# Designing a minibinder against dUTPase

The target is dUTPase, an enzyme that hydrolyses dUTP and so helps keep uracil out of DNA.

Target sequence: MADMILTRELFRHMCEEQEKLDKHIYESRDVKEPSLKGLDIGYTSEANEAVKELKKDWKWWTTKERDRERFIAELADCFHFVASMANKTRTVGYCYLAIELEYKKVSRLASEHYPDEDLIYKAVKGTVQESIASLIAIAEVLGATTDEIMTAFEESLEKNYTRMASGY

Starting binder sequence: MAKKKKYSEEEFKEKEKNEDEIYERMEKVLEKVDELGDPELLDKIIEKGLSMIESYSAENFKPPFKEIEEIEKMVE

Computed backbone of the complex, before any changes:
């Protein structure tokens, strides 16, 4: 079986960087830590944004082609919420293993060239772990690499720090 | 009512070490299942692995060594 593009080391890196960002946000904006439900809501919002970028892959009313780059950017935003959840529960190692196991379940739904409707459905309706595993499998169908995911995550991270520095 | 500190920093470090061991052992199981080429066994192992992880949270520091042992026996 092929290994997913989200490596253990990349996920650990995401969690480490997310912990620094979250701490910075709480301290600089004087806001309380979100609940696990709040993080789940944020995750679900970003997962829906990612699925929207697949365009005609599931939208029967349009001829617009998928936006691969925007999909990857929205997937990176999803990783921020997953990482925050893993940090809050102190389960980074188990979280990764759960994502990997869910990925092995859902990757059998992927075709080589187009994201299967069942895979897209799980990305929207699954648990957080089923959903992120499905989005990873979709990203792989679109030809995304570990380096692209890492770059997208770093770009999103930098945007969040830039917003903090400007006083927003 | 006083709030109890559940775990020390040393206990969290031990938890992380146990997580690494469980991960490595699970990876070996998945490698063996791949060699066997048995999709039904793979499904059972995935479900058992997910169940093991679900019962093991920040509030439950018991390492799931019994559970991973049971999973390992499935590929013997």
């Amino acid at each position: 079986m092929a290994d997913m593009i989200l490596t253990r080391e990349l996920f650990r890196h995401m969690c480490e960087e997310q912990e620094k960002l979250d701490k910075h946000i709480y301290e600089s904006r004087d806001v309380k830590e979100p609940s696990l439900k709040g993080l789940d809501i944020g995750y679900t919002s970003e997962a829906n944004e990612a699925v929207k970028e697949l365009k005609k892959d599931w939208k029967w009313w349009t001829t617009k082609e998928r936006d691969r780059e925007r999909f990857i950017a929205e997937l990176a935003d999803c990783f921020h919420f997953v990482a925050s959840m893993a940090n809050k529960t102190r389960t980074v190692g188990y979280c990764y293993l759960a994502i990997e196991l869910e990925y092995k379940k859902v990757s059998r739904l992927a075709s080589e060239h187009y994201p299967d409707e069942d895979l897209i459905y799980k990305a929207v309706k699954g648990t957080v772990q089923e959903s992120i595993a499905s989005l990873i499998a979709i990203a792989e169908v679109l030809g995304a690499t570990t380096d692209e995911i890492m770059t997208a995550f770093e770009e999103s991270l930098e945007k969040n720090y830039t917003r903090m520095a400007s006083g927003y | 009512m006083a709030k109890k500190k559940k775990y020390s920093e040393e206990e969290f470090k031990e938890k992380e070490k146990n997580e690494d061991e469980i991960y490595e052992r699970m990876e070996k199981v998945l490698e063996k299942v791949d060699e066997l080429g048995d999709p039904e066994l793979l499904d059972k192992i995935i479900e058992k692995g997910l169940s093991m992880i679900e019962s093991y949270s920040a509030e439950n520091f018991k390492p799931p060594f019994k559970e991973i042992e049971e999973i390992e026996k499935m590929v013997e």

The target's site is mostly helical. It centres on the stretch from T89 to R108, where nonpolar Y94, L97, A98 and L101 lie among charged residues, and includes M1, R8, R12 and Q129. The 76-residue binder meets it mainly through two helices.

All structures and outcomes here are computed predictions, and real binding may differ. Each round alters the best design so far, called the incumbent, and every substitution is in the binder.

## Round 1: E19Y, E27Q and L30Q

Benchmarked against the incumbent, the E19Y, E27Q and L30Q variant ranks lower for predicted binding. In helix 1, Y19 still lies against the target's Y94 but lacks the glutamate's hydrogen bond to the G93 backbone. Q27 hydrogen-bonds to target E100, while Q30 trades leucine's contact with target L101 for a hydrogen bond to K104. Losing the backbone bond or the nonpolar contact could explain the drop, but this round cannot separate them.

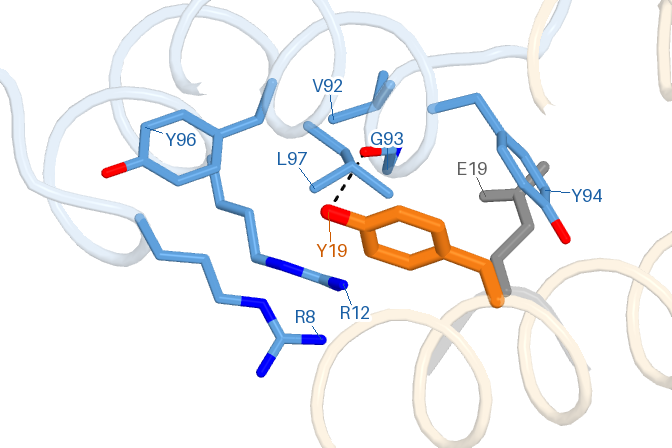
E19Y near target G93 and Y94, with the old side chain gray, the new one orange and target residues blue. The close-ups each come from a single predicted structure, whose polar contacts are dashed; the description keeps to bonds found in a majority of the models.

## Round 2: E27Q

The predicted binding verdict for E27Q alone is steady. The amide replaces a like-charge pairing with the target's E100 with a hydrogen bond. That chemistry looks favorable but brings no clear gain, and the starting design stays.

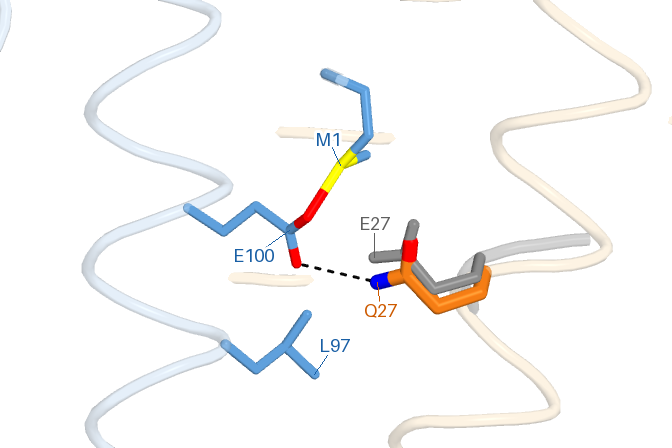
E27Q beside target L97 and E100.

## Round 3: L50N

For the L50N variant, we'd expect weaker binding than the incumbent's. The leucine, in helix 2, rests on the target's A98, L101 and E102, which asparagine hardly reaches. A short polar side chain probably leaves this patch poorly covered. The binder's salt bridges to target R90 also disappear.

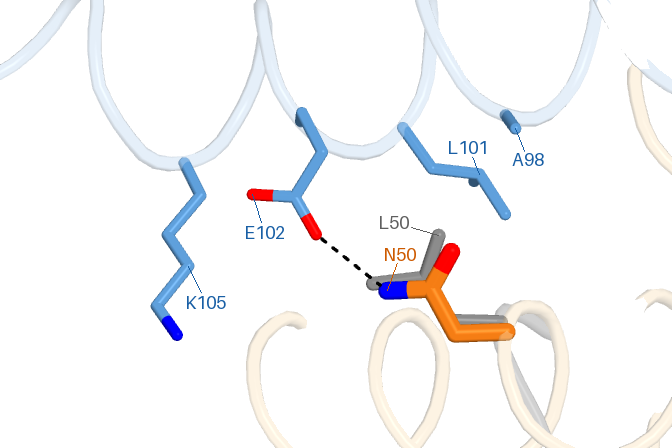
L50N facing target A98, L101 and E102.

## Round 4: E9W, E27H and D34S

Per the model, E9W, E27H and D34S together probably leave recognition of the target intact. W9 gives up a salt bridge to target R90, S34 loses a hydrogen bond to the target's M1 backbone, and H27 gains one to E100. The lost bonds may be dispensable, though new contacts, including binder Y56 against target T91, could be compensating. None of these substitutions is kept.

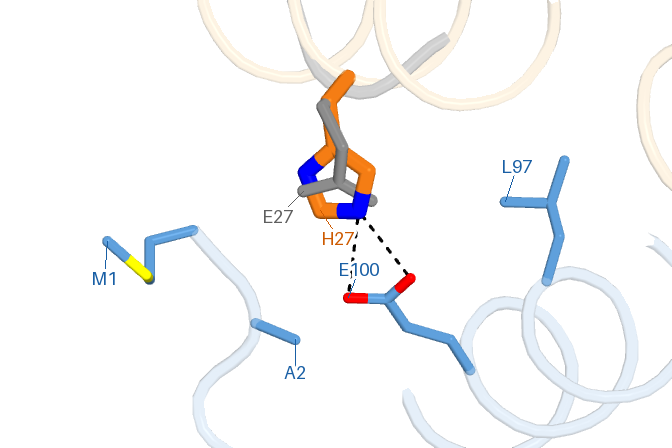
E27H beside target L97 and E100.

## Round 5: K4A, E19Q and E27Q

With K4A, E19Q and E27Q, the predicted binding call is improved, and this variant becomes the incumbent. The glutamate at 19 hydrogen-bonds to the target's G93 backbone, whereas glutamine also bonds to the backbone at R90 and Y94 and nestles against T91. Its amide can both donate and accept hydrogen bonds, which suits exposed backbone. Binder Q27 and Y23 bond to target E100, while E9 and E16 lose their salt bridges to target R90.

Loop position 4 has no stable target contact either way, and E27Q alone is neutral. Q19 is therefore the likeliest contributor, although E19Q is not tested by itself.

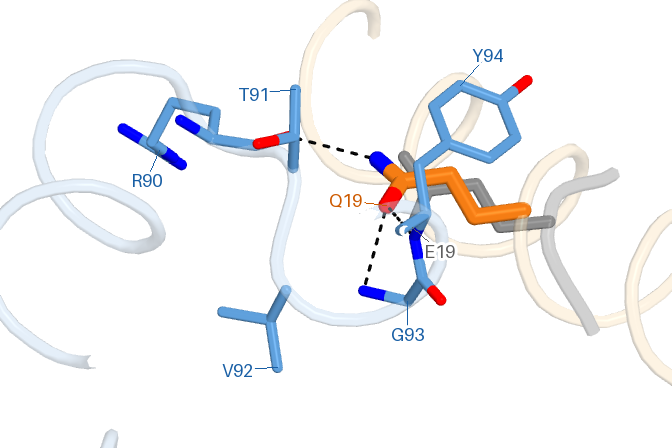
E19Q against the target stretch from R90 to Y94.

## Round 6: Q19Y

Set against the new incumbent, Q19Y ranks lower for predicted binding. Tyrosine still touches the target's G93 and Y94 but makes none of glutamine's backbone hydrogen bonds. Here and in round 1, ring packing seems a poor replacement for those bonds.

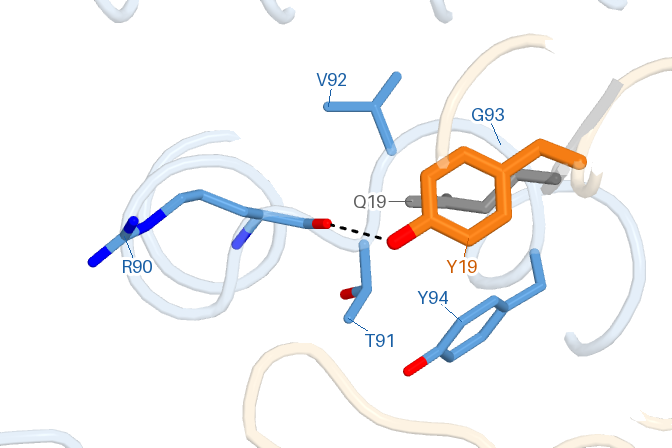
Q19Y near target R90, G93 and Y94.

## Round 7: F12H

The computed verdict on F12H is that binding holds steady. Either ring can lie against the target's R90, so this helix 1 contact apparently tolerates a more polar side chain. F12 stays.

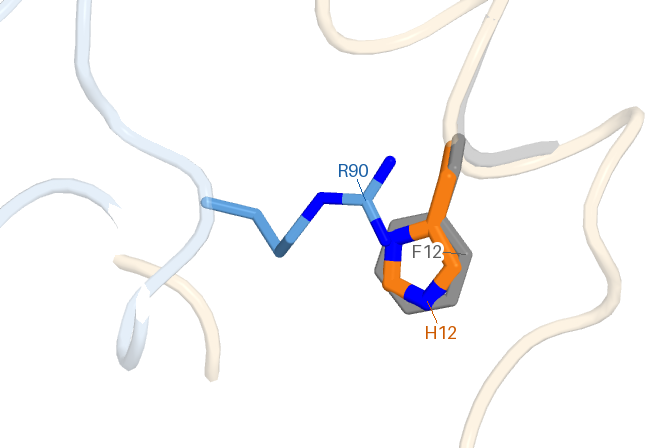
F12H next to target R90.

## Round 8: D20E, Y23L and E24P

With D20E, Y23L and E24P, we'd expect binding to fall below the incumbent's. The binder's salt bridges from D20 to target R8 and R12, and from E24 to R8, are lost. L23 still meets target R8 and L97 but loses tyrosine's contact with Y96 and hydrogen bond to E100. Proline may also distort helix 1, so no single substitution can be blamed.

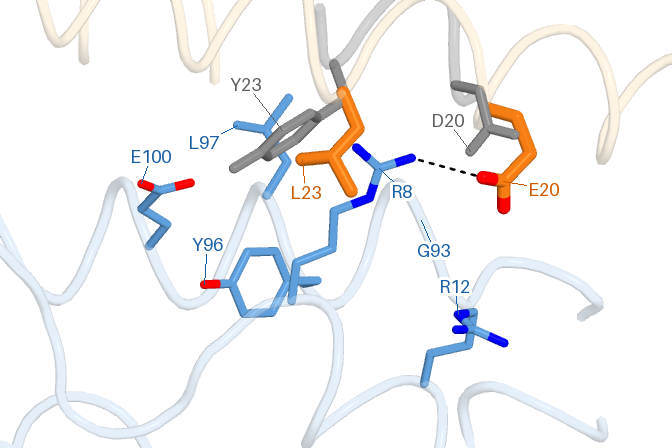
Y23L and D20E near target R8, R12, L97 and E100.

## Round 9: M26F

Per the model, M26F probably enhances recognition of the target, and it is carried forward. Both side chains reach from helix 1 to the target's L97 and L101. The contact partners do not explain the gain, but a rigid ring may fill this nonpolar space better than flexible methionine.

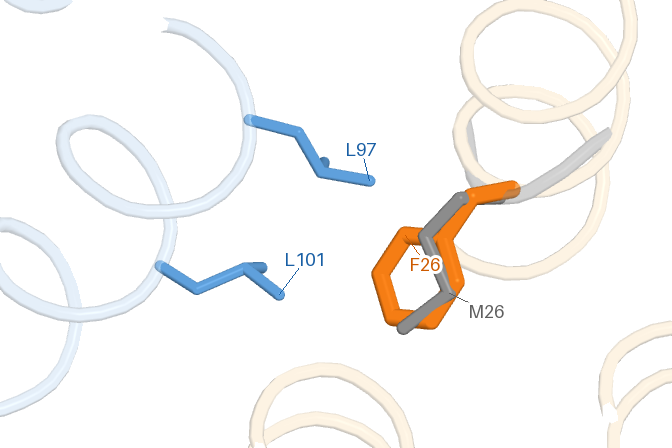
M26F against target L97 and L101.

## Round 10: L50R

For L50R, the predicted binding call is unchanged, so leucine stays. Arginine keeps the packing against target L101 and E102 and adds salt bridges to E102 and E130. However, it sits near the target's positive K105, and binder I46 loses contact with L101 and K105, so gains and losses may cancel. Unlike asparagine, arginine seems long enough to cover the patch.

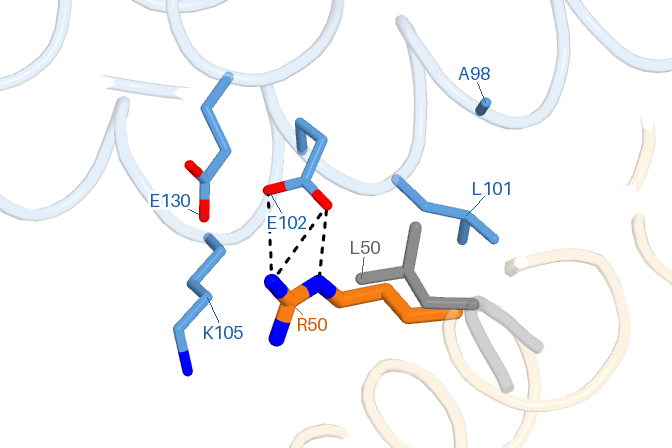
L50R among target L101, E102, K105 and E130.

## Round 11: E24D

Benchmarked against the incumbent, E24D ranks about equally for predicted binding. The shorter acid preserves the salt bridge to the target's R8, suggesting that either length serves. E24 is retained.

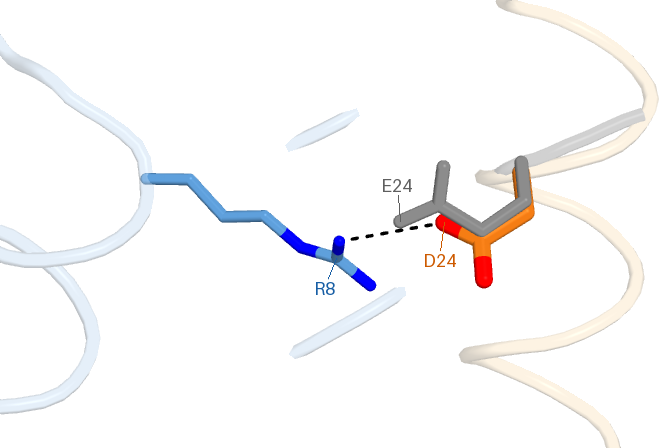
E24D beside target R8.

## Round 12: Y56D

The modelled binding verdict on Y56D is worse. This loop tyrosine lies against the target's T91, Y94 and C95 and hydrogen-bonds to Q129. Aspartate engages only Y94, despite forming a hydrogen bond there. Binder S57 and F61 also lose their target contacts, suggesting that the ring helps seat the whole loop.

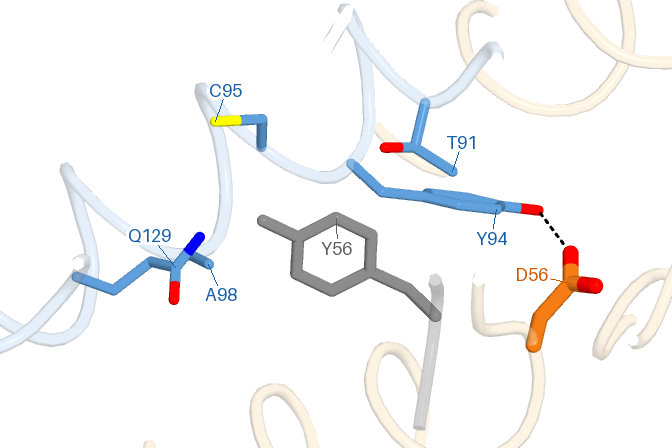
Y56D near target T91, Y94, C95 and Q129.

## Round 13: E40K

For the E40K variant, we'd expect binding on par with the incumbent's. Neither residue at this helix 2 position makes lasting contact with the target, which probably explains why reversing the charge matters little. It is not adopted.

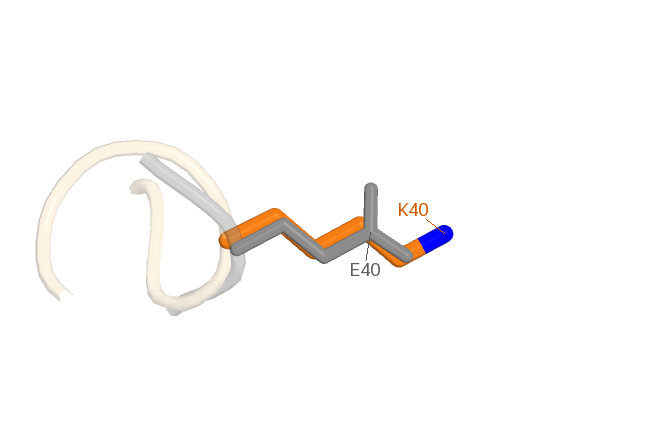
E40K, with no target residue close enough to show.

## Round 14: F26W

Per the model, F26W probably impairs recognition of the target severely. Tryptophan meets the same target residues as phenylalanine, L97 and L101, but binder Y56 loses its hold on target T91, C95 and Q129. The larger ring may overfill the space and shift the binder enough to disturb the loop.

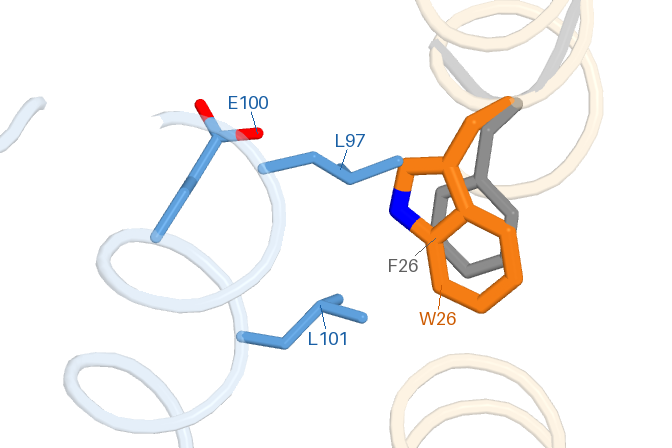
F26W against target L97 and L101.

## Round 15: K44E

With K44E, the predicted binding call is unchanged. This helix 2 position has no stable target contact with either charge, consistent with the neutral result. K44 stays.

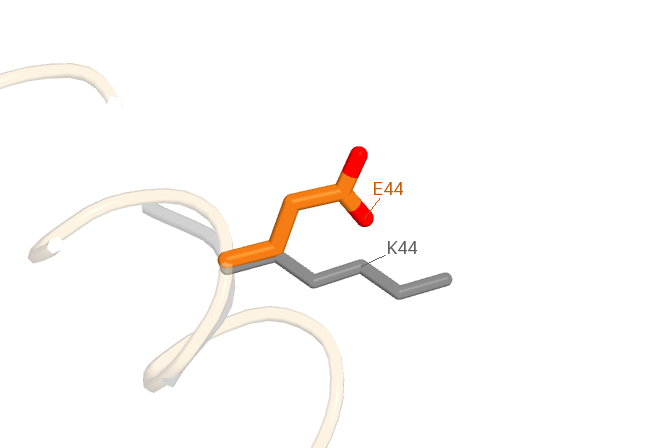
K44E, with no target residue near enough to draw.

## The final design

The best design overall comes from round 9 and carries K4A, E19Q, M26F and E27Q. It is predicted to bind better than the starting design, with a confidently modelled interface.

Final binder sequence: MAKAKKYSEEEFKEKEKNQDEIYERFQKVLEKVDELGDPELLDKIIEKGLSMIESYSAENFKPPFKEIEEIEKMVE

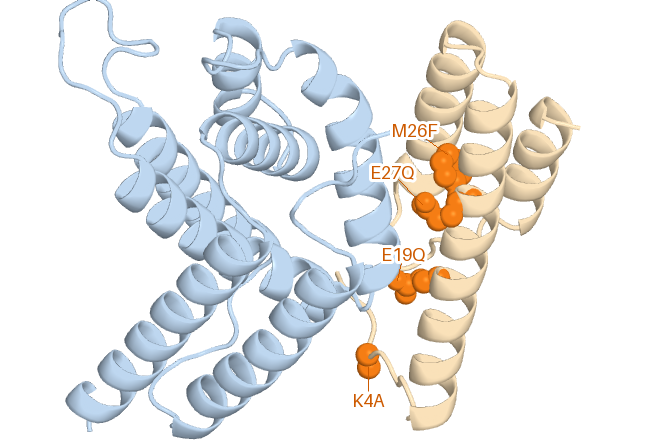
The final complex, with the target pale blue, the binder pale orange and side chains that differ from the start as orange spheres.

## What this target wants from a binder

The predictions favor well-fitted cover over the target's Y94, L97, A98 and L101. At binder position 26, phenylalanine does better than methionine and far better than tryptophan. Position 50 accepts leucine or arginine, whose long side chains reach the surface, while I22, I46 and I53 supply further packing.

Around that core, the predictions favor glutamine at binder position 19 to bond with the target's backbone from R90 to Y94, and tyrosine at 56 to span T91, C95 and Q129. Binder Y23 and the acids at 20 and 24, facing the target's R8 and R12 region, look worth keeping, though the evidence comes from a combined change. Binder positions 12, 27, 40 and 44 tolerate the substitutions tried.

The modelled results argue against tyrosine at binder position 19, tryptophan at 26, short polar side chains at 50 or 56, and changes that combine lost salt bridges with a proline in helix 1.